User: A tryptophan sits in a helix at this site on a DUF4248 domain-containing protein from Aquimarina. How does the starting antibody Fv meet it?

Target: MSGTIGKTNKRYKAVSKTVLHQAYQCSPYTFRQWIKKINRKLGSYSGGLYTPKQVKIIIDHLGEPPLLEDVIYQSKY

Starting Fv: VH: EVQLVESGGGLVKPGGSLKLSCTASGFTFSNYGMSWVRQTPEKRLEWVAKISSSGSYTYYPDTVKGRFTISRDNAENTLYLQMSSLKSEDTAIYYCARRNMMFLDYWGLGTTLTVSS VL: DIQMTQSPSSLSASLGGRVTITCKASQDIGGPLAWYQHKPGKGPRLLIHYASTLQPGIPSRFSGSGSGRDYSFSISNLEPEDVATYYCLQGYYYGSFGAGTKLELK

The predicted pose of the binder on its target:
Amino acid sequence: MSGTIGKTNKRYKAVSKTVLHQAYQCSPYTFRQWIKKINRKLGSYSGGLYTPKQVKIIIDHLGEPPLLEDVIYQSKY
Amino acid sequence: EVQLVESGGGLVKPGGSLKLSCTASGFTFSNYGMSWVRQTPEKRLEWVAKISSSGSYTYYPDTVKGRFTISRDNAENTLYLQMSSLKSEDTAIYYCARRNMMFLDYWGLGTTLTVSS
Amino acid sequence: DIQMTQSPSSLSASLGGRVTITCKASQDIGGPLAWYQHKPGKGPRLLIHYASTLQPGIPSRFSGSGSGRDYSFSISNLEPEDVATYYCLQGYYYGSFGAGTKLELK
């Protein structure tokens, strides 16, 4: 089979703000500025984690972070 | 080596349709968002379509929304742009580009669309 | 909608010289600003991202700086291969390009 086919939008982890800005290799301040335009769409941050749906909204806006493996469940081959 | 190769450009009459393709190699295609960017005859660059790595998110500016559809086949490492209701102002060189966060780090050589009566 | 005002639209300079191109954003974009080189018959080449970070393999004679709304790009020790059109891109909100600067050698 060439490549892996699946619903990749269901592969995002619930992660903290810290995990996210570290995946983007930027400061917490910089990360806050980058997501400012989508705050309304994103909704509230509660329980110390973004939900997988919130993570998807952030990645759809910012693009995939350099450390993508930190925010997705690994799918081997 | 990252490579992106566009194809499918040509001459089309106003109101017509055309589908562009872009074949990717040298990287894990399914890990990257992709985009189409066009260069107009006036040498302006316009970001005309974006698609997330899974294909579940797309974005279009108002100038092409409803007329252009970006899609991808991750099993075939291929990006597409379906264009319909073409106008003379859609005449441009169309580039396939790999998204790196908020930027485009690798681009193809482009394929030319001419919309003319 | 974020407009990028790029200056100048064209410039001519001597081999070994130095040039500077600017982009001004219509609002504060906070740093996600890239610079591209574009030659006829090729795809644009990413030179600099995040205002000042050189892409791997790009010579250090290319540099960038700036923050907020005001960004600059410079080429020192100009070489014939630098004849091209240069564009800025803001990546902060839906992406938009400057109008471009055509660089020619005298």

Reply: That tryptophan, W34, touches H:M101, H:M102, L:P32 and L:Y50. H: and L: mark the antibody's heavy and light chains, unprefixed residues are the target's, and numbering is sequential along each chain. All structures and outcomes here come from computation, not from an assay. Each mutant is compared with its parent, the best design so far.

User: What does H:Y32N/H:S54Q do?

Reply: Predicted binding is greatly reduced. In the parent, H:Y32 grazes E64 and H:S54 rests against T8. The mutant has no reliable pose, so the cost of losing the ring cannot be separated from that of lengthening the serine.

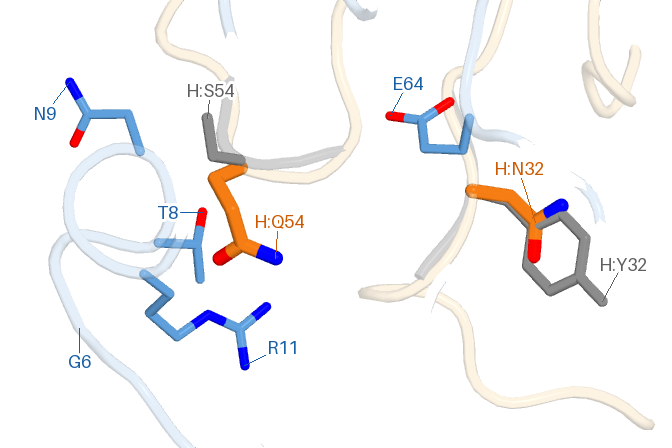
H:Y32N/H:S54Q laid onto the parent's pose near T8, R11 and E64, with old side chains gray, new ones orange and target residues blue. Here and below, any dashes link polar atoms that lie close in one sampled model; the text goes by what most predictions agree on, which may be fewer bonds.

User: And L:Y50L/L:Y93D?

Reply: Predicted binding is improved, and this becomes the parent. L:L50 keeps the tyrosine's contact with W34. L:Y93 lies against K37 and H61, whereas L:D93 leaves H61 and forms a salt bridge with K37. Elsewhere, L:Y92 gains hydrogen bonds to K37 and H61, while H:N31 loses L68 and L:Q27 loses its bond to K37. Charge pairing plausibly helps, though neither mutation is tested alone.

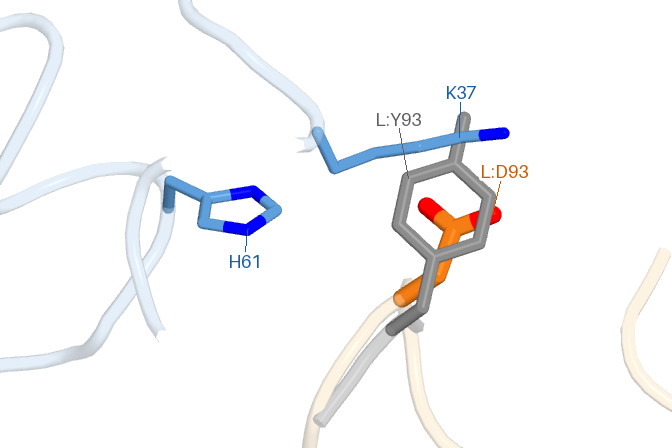
L:Y93D beside K37 and H61.

User: How about H:Y57N/L:P32L?

Reply: By the model, it is much less likely to bind. The parent sets H:Y57 against D60 and L:P32 against W34. Leucine may crowd the tryptophan, but the mutant's placement is too uncertain to confirm that.

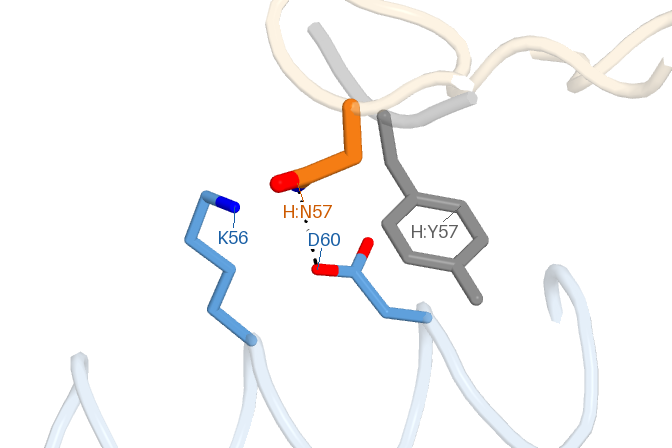
H:Y57N near K56 and D60.

User: What happens with H:S52K/L:Y92Q?

Reply: Predicted binding falls sharply, with no dependable pose. H:S52 just reaches E64, while L:Y92 lies along K37 and hydrogen-bonds to its backbone. Lysine could be too long despite its complementary charge, or the aromatic ring could be missed.

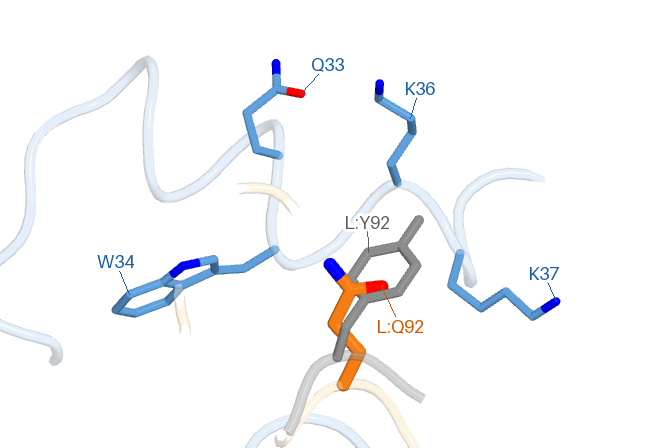
L:Y92Q overlaid on the parent's pose, with Q33, W34, K36 and K37.

User: And H:G33E alone?

Reply: This greatly reduces predicted binding. The glycine's backbone hydrogen-bonds to E64, and the mutant cannot be placed with confidence. Glutamate probably adds both bulk and repulsion where the target's carboxylate approaches the main chain.

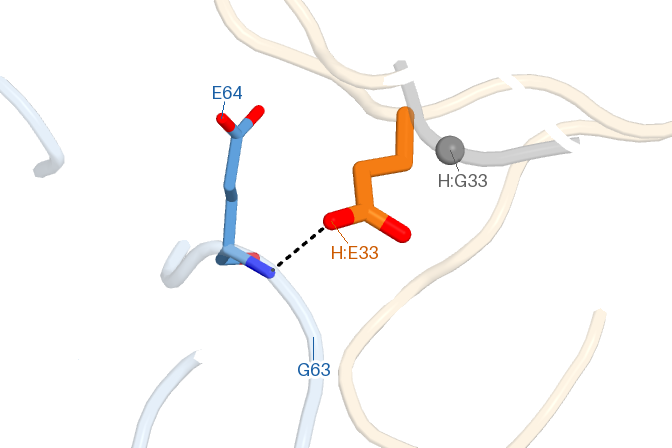
H:G33E next to G63 and E64.

User: What about H:M102R?

Reply: The model makes binding far less likely. H:M102 nestles against W34 and L62 and shares a main-chain hydrogen bond with L62. Arginine yields no trustworthy pose, presumably because its charge suits this hydrophobic patch poorly.

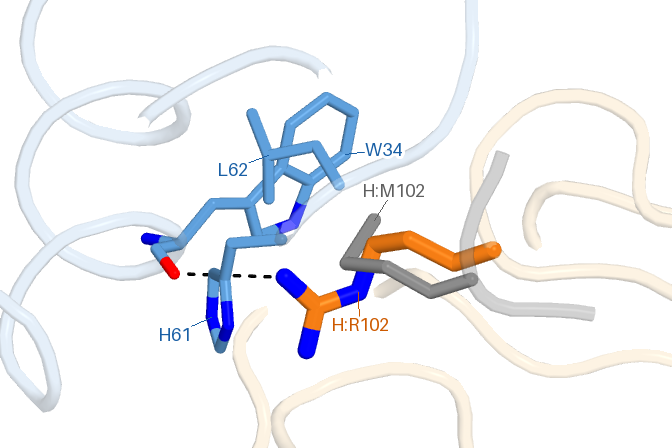
H:M102R with W34, H61 and L62.

User: How does H:S30I/H:G33A fare?

Reply: Predicted binding is strongly reduced, and the pose is unresolved. H:S30 has no steady target contact in the parent, so suspicion falls on the glycine that holds E64. Even a methyl group may be too much there, although isoleucine could contribute.

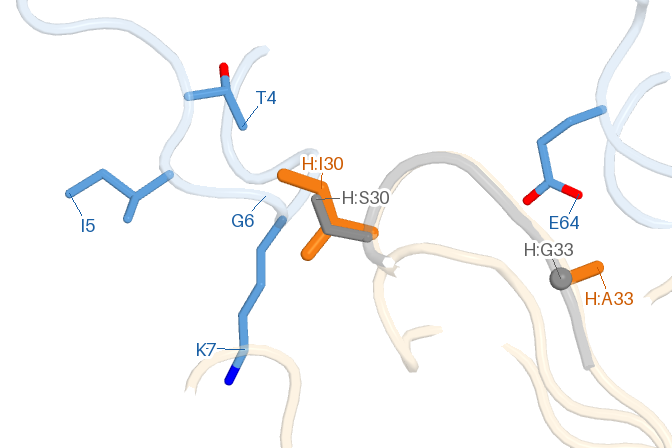
H:S30I/H:G33A on the parent's pose, with T4 through K7 and E64.

User: And H:G33L/L:Y92P?

Reply: It is far less likely to bind, by the model. The parent's contacts here are with E64, K37 and H61, and the mutant's are uncertain. Leucine may obstruct E64, while proline removes a ring and a backbone NH, so either could be responsible.

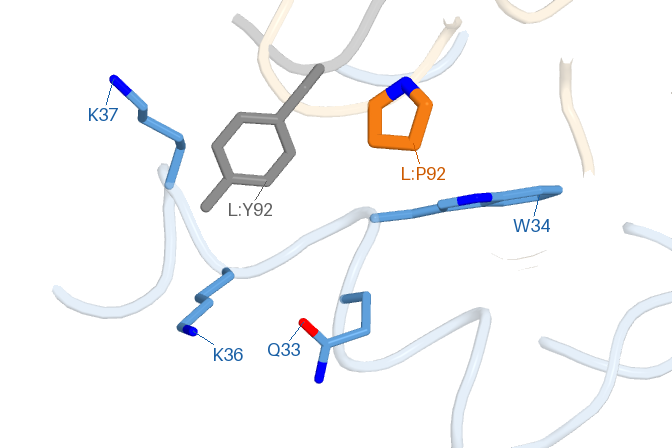
L:Y92P near Q33, W34, K36 and K37.

User: What comes of H:S52D/H:S53Q?

Reply: Predicted binding drops steeply. H:S53 hydrogen-bonds to E64 through both backbone and side chain, with H:S52 close by. No convincing pose emerges for the mutant. Aspartate may repel E64, and glutamine may overshoot the bond that serine makes.

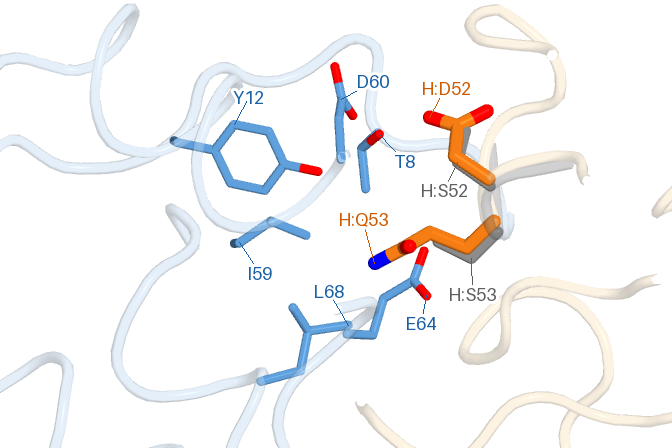
H:S52D/H:S53Q superimposed on the parent's pose near Y12, D60 and E64.

User: What about H:S56E/L:D93L?

Reply: The pair greatly reduces predicted binding and leaves the pose in doubt. H:S56 only brushes K56, whereas L:D93 makes the K37 salt bridge, which leucine cannot supply. That loss is a plausible cause, but the added glutamate may also matter.

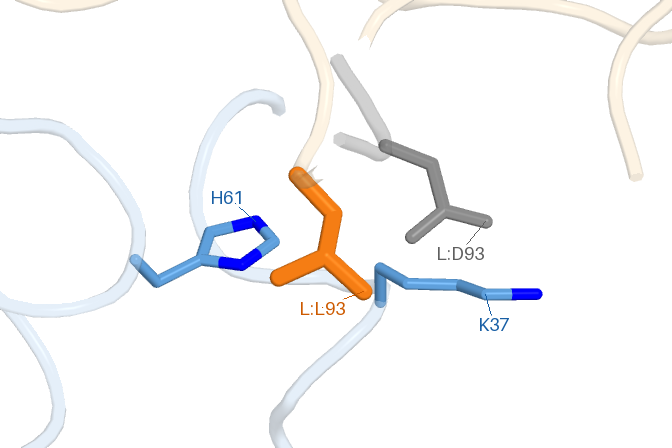
L:D93L placed on the parent's pose beside K37 and H61.

User: And H:Y32F/H:S53A?

Reply: Binding becomes much less likely in the model, with no settled pose. Each mutation deletes a hydroxyl. That of H:S53 bonds to E64, which H:Y32 only skims, making the serine the likelier loss.

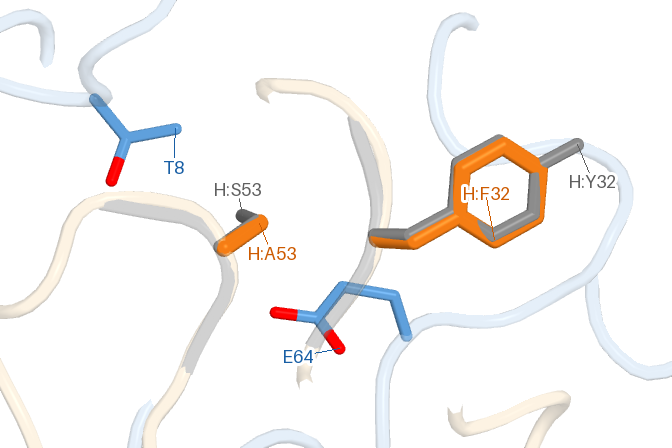
H:Y32F/H:S53A laid over the parent's pose, with T8 and E64.

User: How does H:S54A/L:Y92F do?

Reply: Predicted binding is greatly reduced, and the pose shifts. L:F92 lies against W34 and H61, without the tyrosine's K37 packing or its hydrogen bonds to K37 and H61. H:A54 grazes I5, T8 and K10, where serine grazes T8. The lost bonds may explain the drop, though the mutations are not separated.

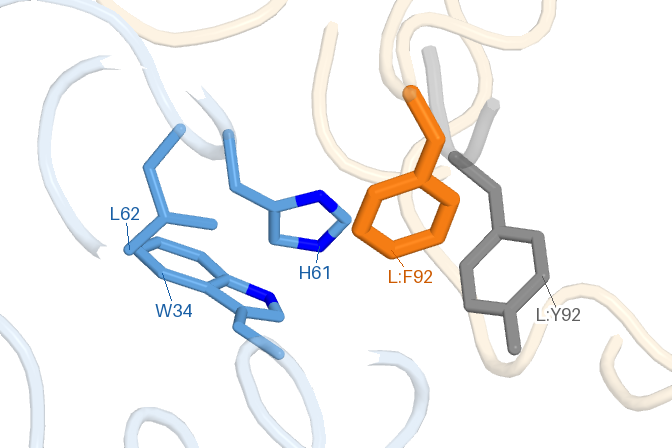
L:Y92F with W34, H61 and L62, the parent laid onto the mutant's pose.

User: What does H:G55Y/L:P32V do?

Reply: By the model, it is more likely to bind, and both mutations carry forward. Neither glycine nor tyrosine at H:55 contacts the target steadily in this comparison, and L:V32 touches W34 more lightly than proline does. These contacts do not explain the gain.

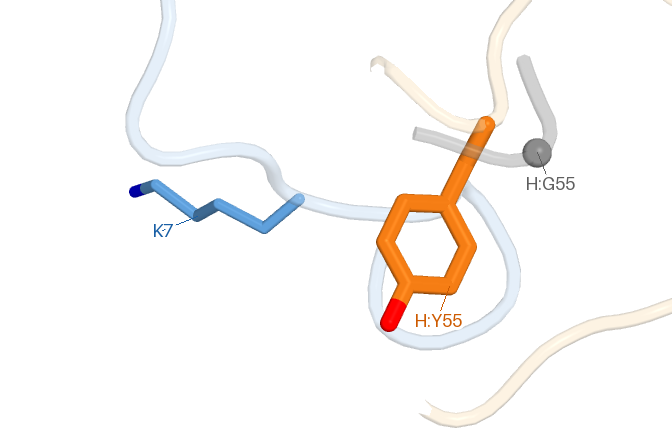
H:G55Y shown with K7.

User: And H:S54M?

Reply: It improves predicted binding and joins the parent. Serine only skims T8 and Y12, whereas methionine lies against K10, R11 and Y12. Its flexible, nonpolar chain probably suits the ring and the hydrocarbon stretches of those strand residues. L:V32 also settles against W34, while H:S30 loses a backbone hydrogen bond to K10.

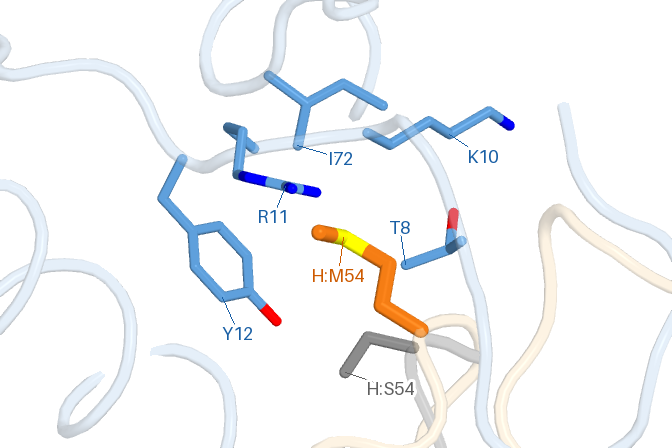
H:S54M among T8, K10, R11, Y12 and I72.

User: What about H:S56R/L:V32L?

Reply: Predicted binding is sharply reduced, with no credible pose. In the parent, the H:S56 backbone bonds to K56 and L:V32 meets W34. Arginine may be repelled by K56. Leucine at L:32 again accompanies a large loss, which suggests crowding without isolating it.

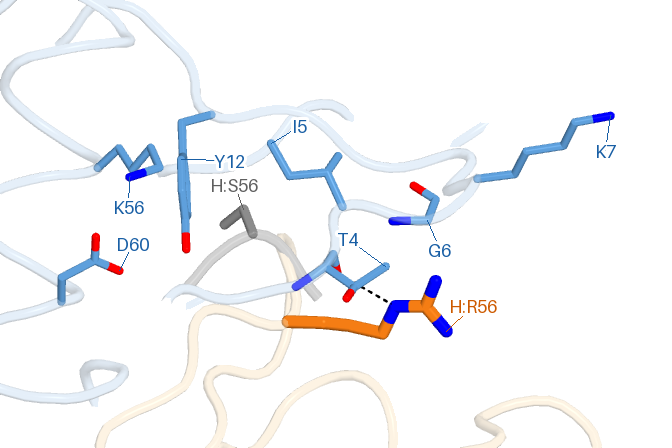
H:S56R near K7, Y12, K56 and D60.

User: How does H:Y57G fare?

Reply: Predicted binding is essentially unchanged, so the parent stays. Glycine keeps little of the tyrosine's contact with D60, and L:V32 loses its packing against W34, but H:S56 gains a hydrogen bond to D60. The ring seems dispensable, perhaps because that bond compensates.

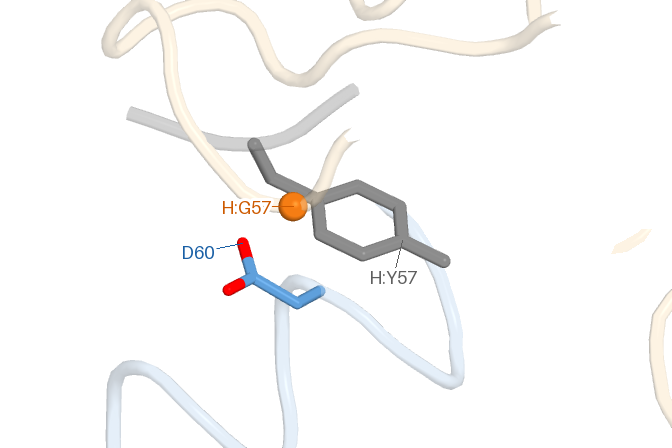
H:Y57G beside D60.

User: Which design is best overall?

Reply: The one carrying H:S54M/H:G55Y/L:P32V/L:Y50L/L:Y93D, whose predicted binding is greatly improved over the start.

Final Fv: VH: EVQLVESGGGLVKPGGSLKLSCTASGFTFSNYGMSWVRQTPEKRLEWVAKISSMYSYTYYPDTVKGRFTISRDNAENTLYLQMSSLKSEDTAIYYCARRNMMFLDYWGLGTTLTVSS VL: DIQMTQSPSSLSASLGGRVTITCKASQDIGGVLAWYQHKPGKGPRLLIHLASTLQPGIPSRFSGSGSGRDYSFSISNLEPEDVATYYCLQGYDYGSFGAGTKLELK

In its confidently modelled interface, H:Y55 does reach the target, lying against I5, G6 and K7 and hydrogen-bonding to the T4 backbone. L:D93 and L:Y92 touch K37 without the earlier salt bridge and hydrogen bonds, so those details vary between predictions.

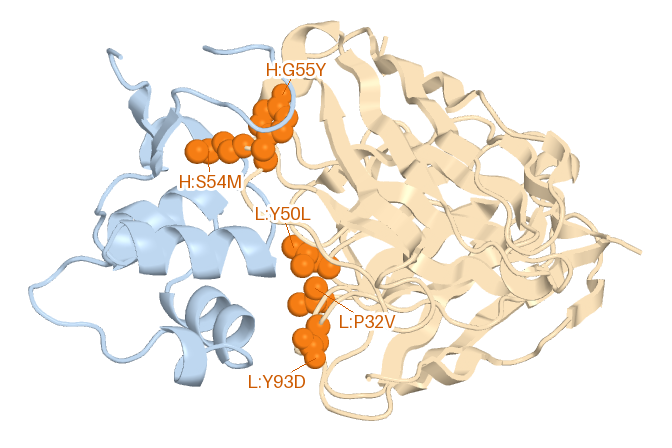
The whole final complex, with the target pale blue, the binder pale orange and side chains that differ from the start as orange spheres.

User: So what does this target want from a binder?

Reply: The predictions favor small hydrogen-bonding partners for E64, namely glycine at H:33 and serine at H:53. Around W34 they favor nonpolar side chains, with H:M101, H:M102, L:V32 and L:L50. They also favor methionine at H:54 against K10 through Y12, and L:Y92 and L:D93 beside K37, while H:57 can do without its ring.

The clearest things to avoid are glutamate at H:33 and arginine at H:102. Paired mutations also argue, less directly, against other side chains at H:33, larger charged residues at H:52 or H:56, leucine at L:32, and replacing H:S53 or L:Y92.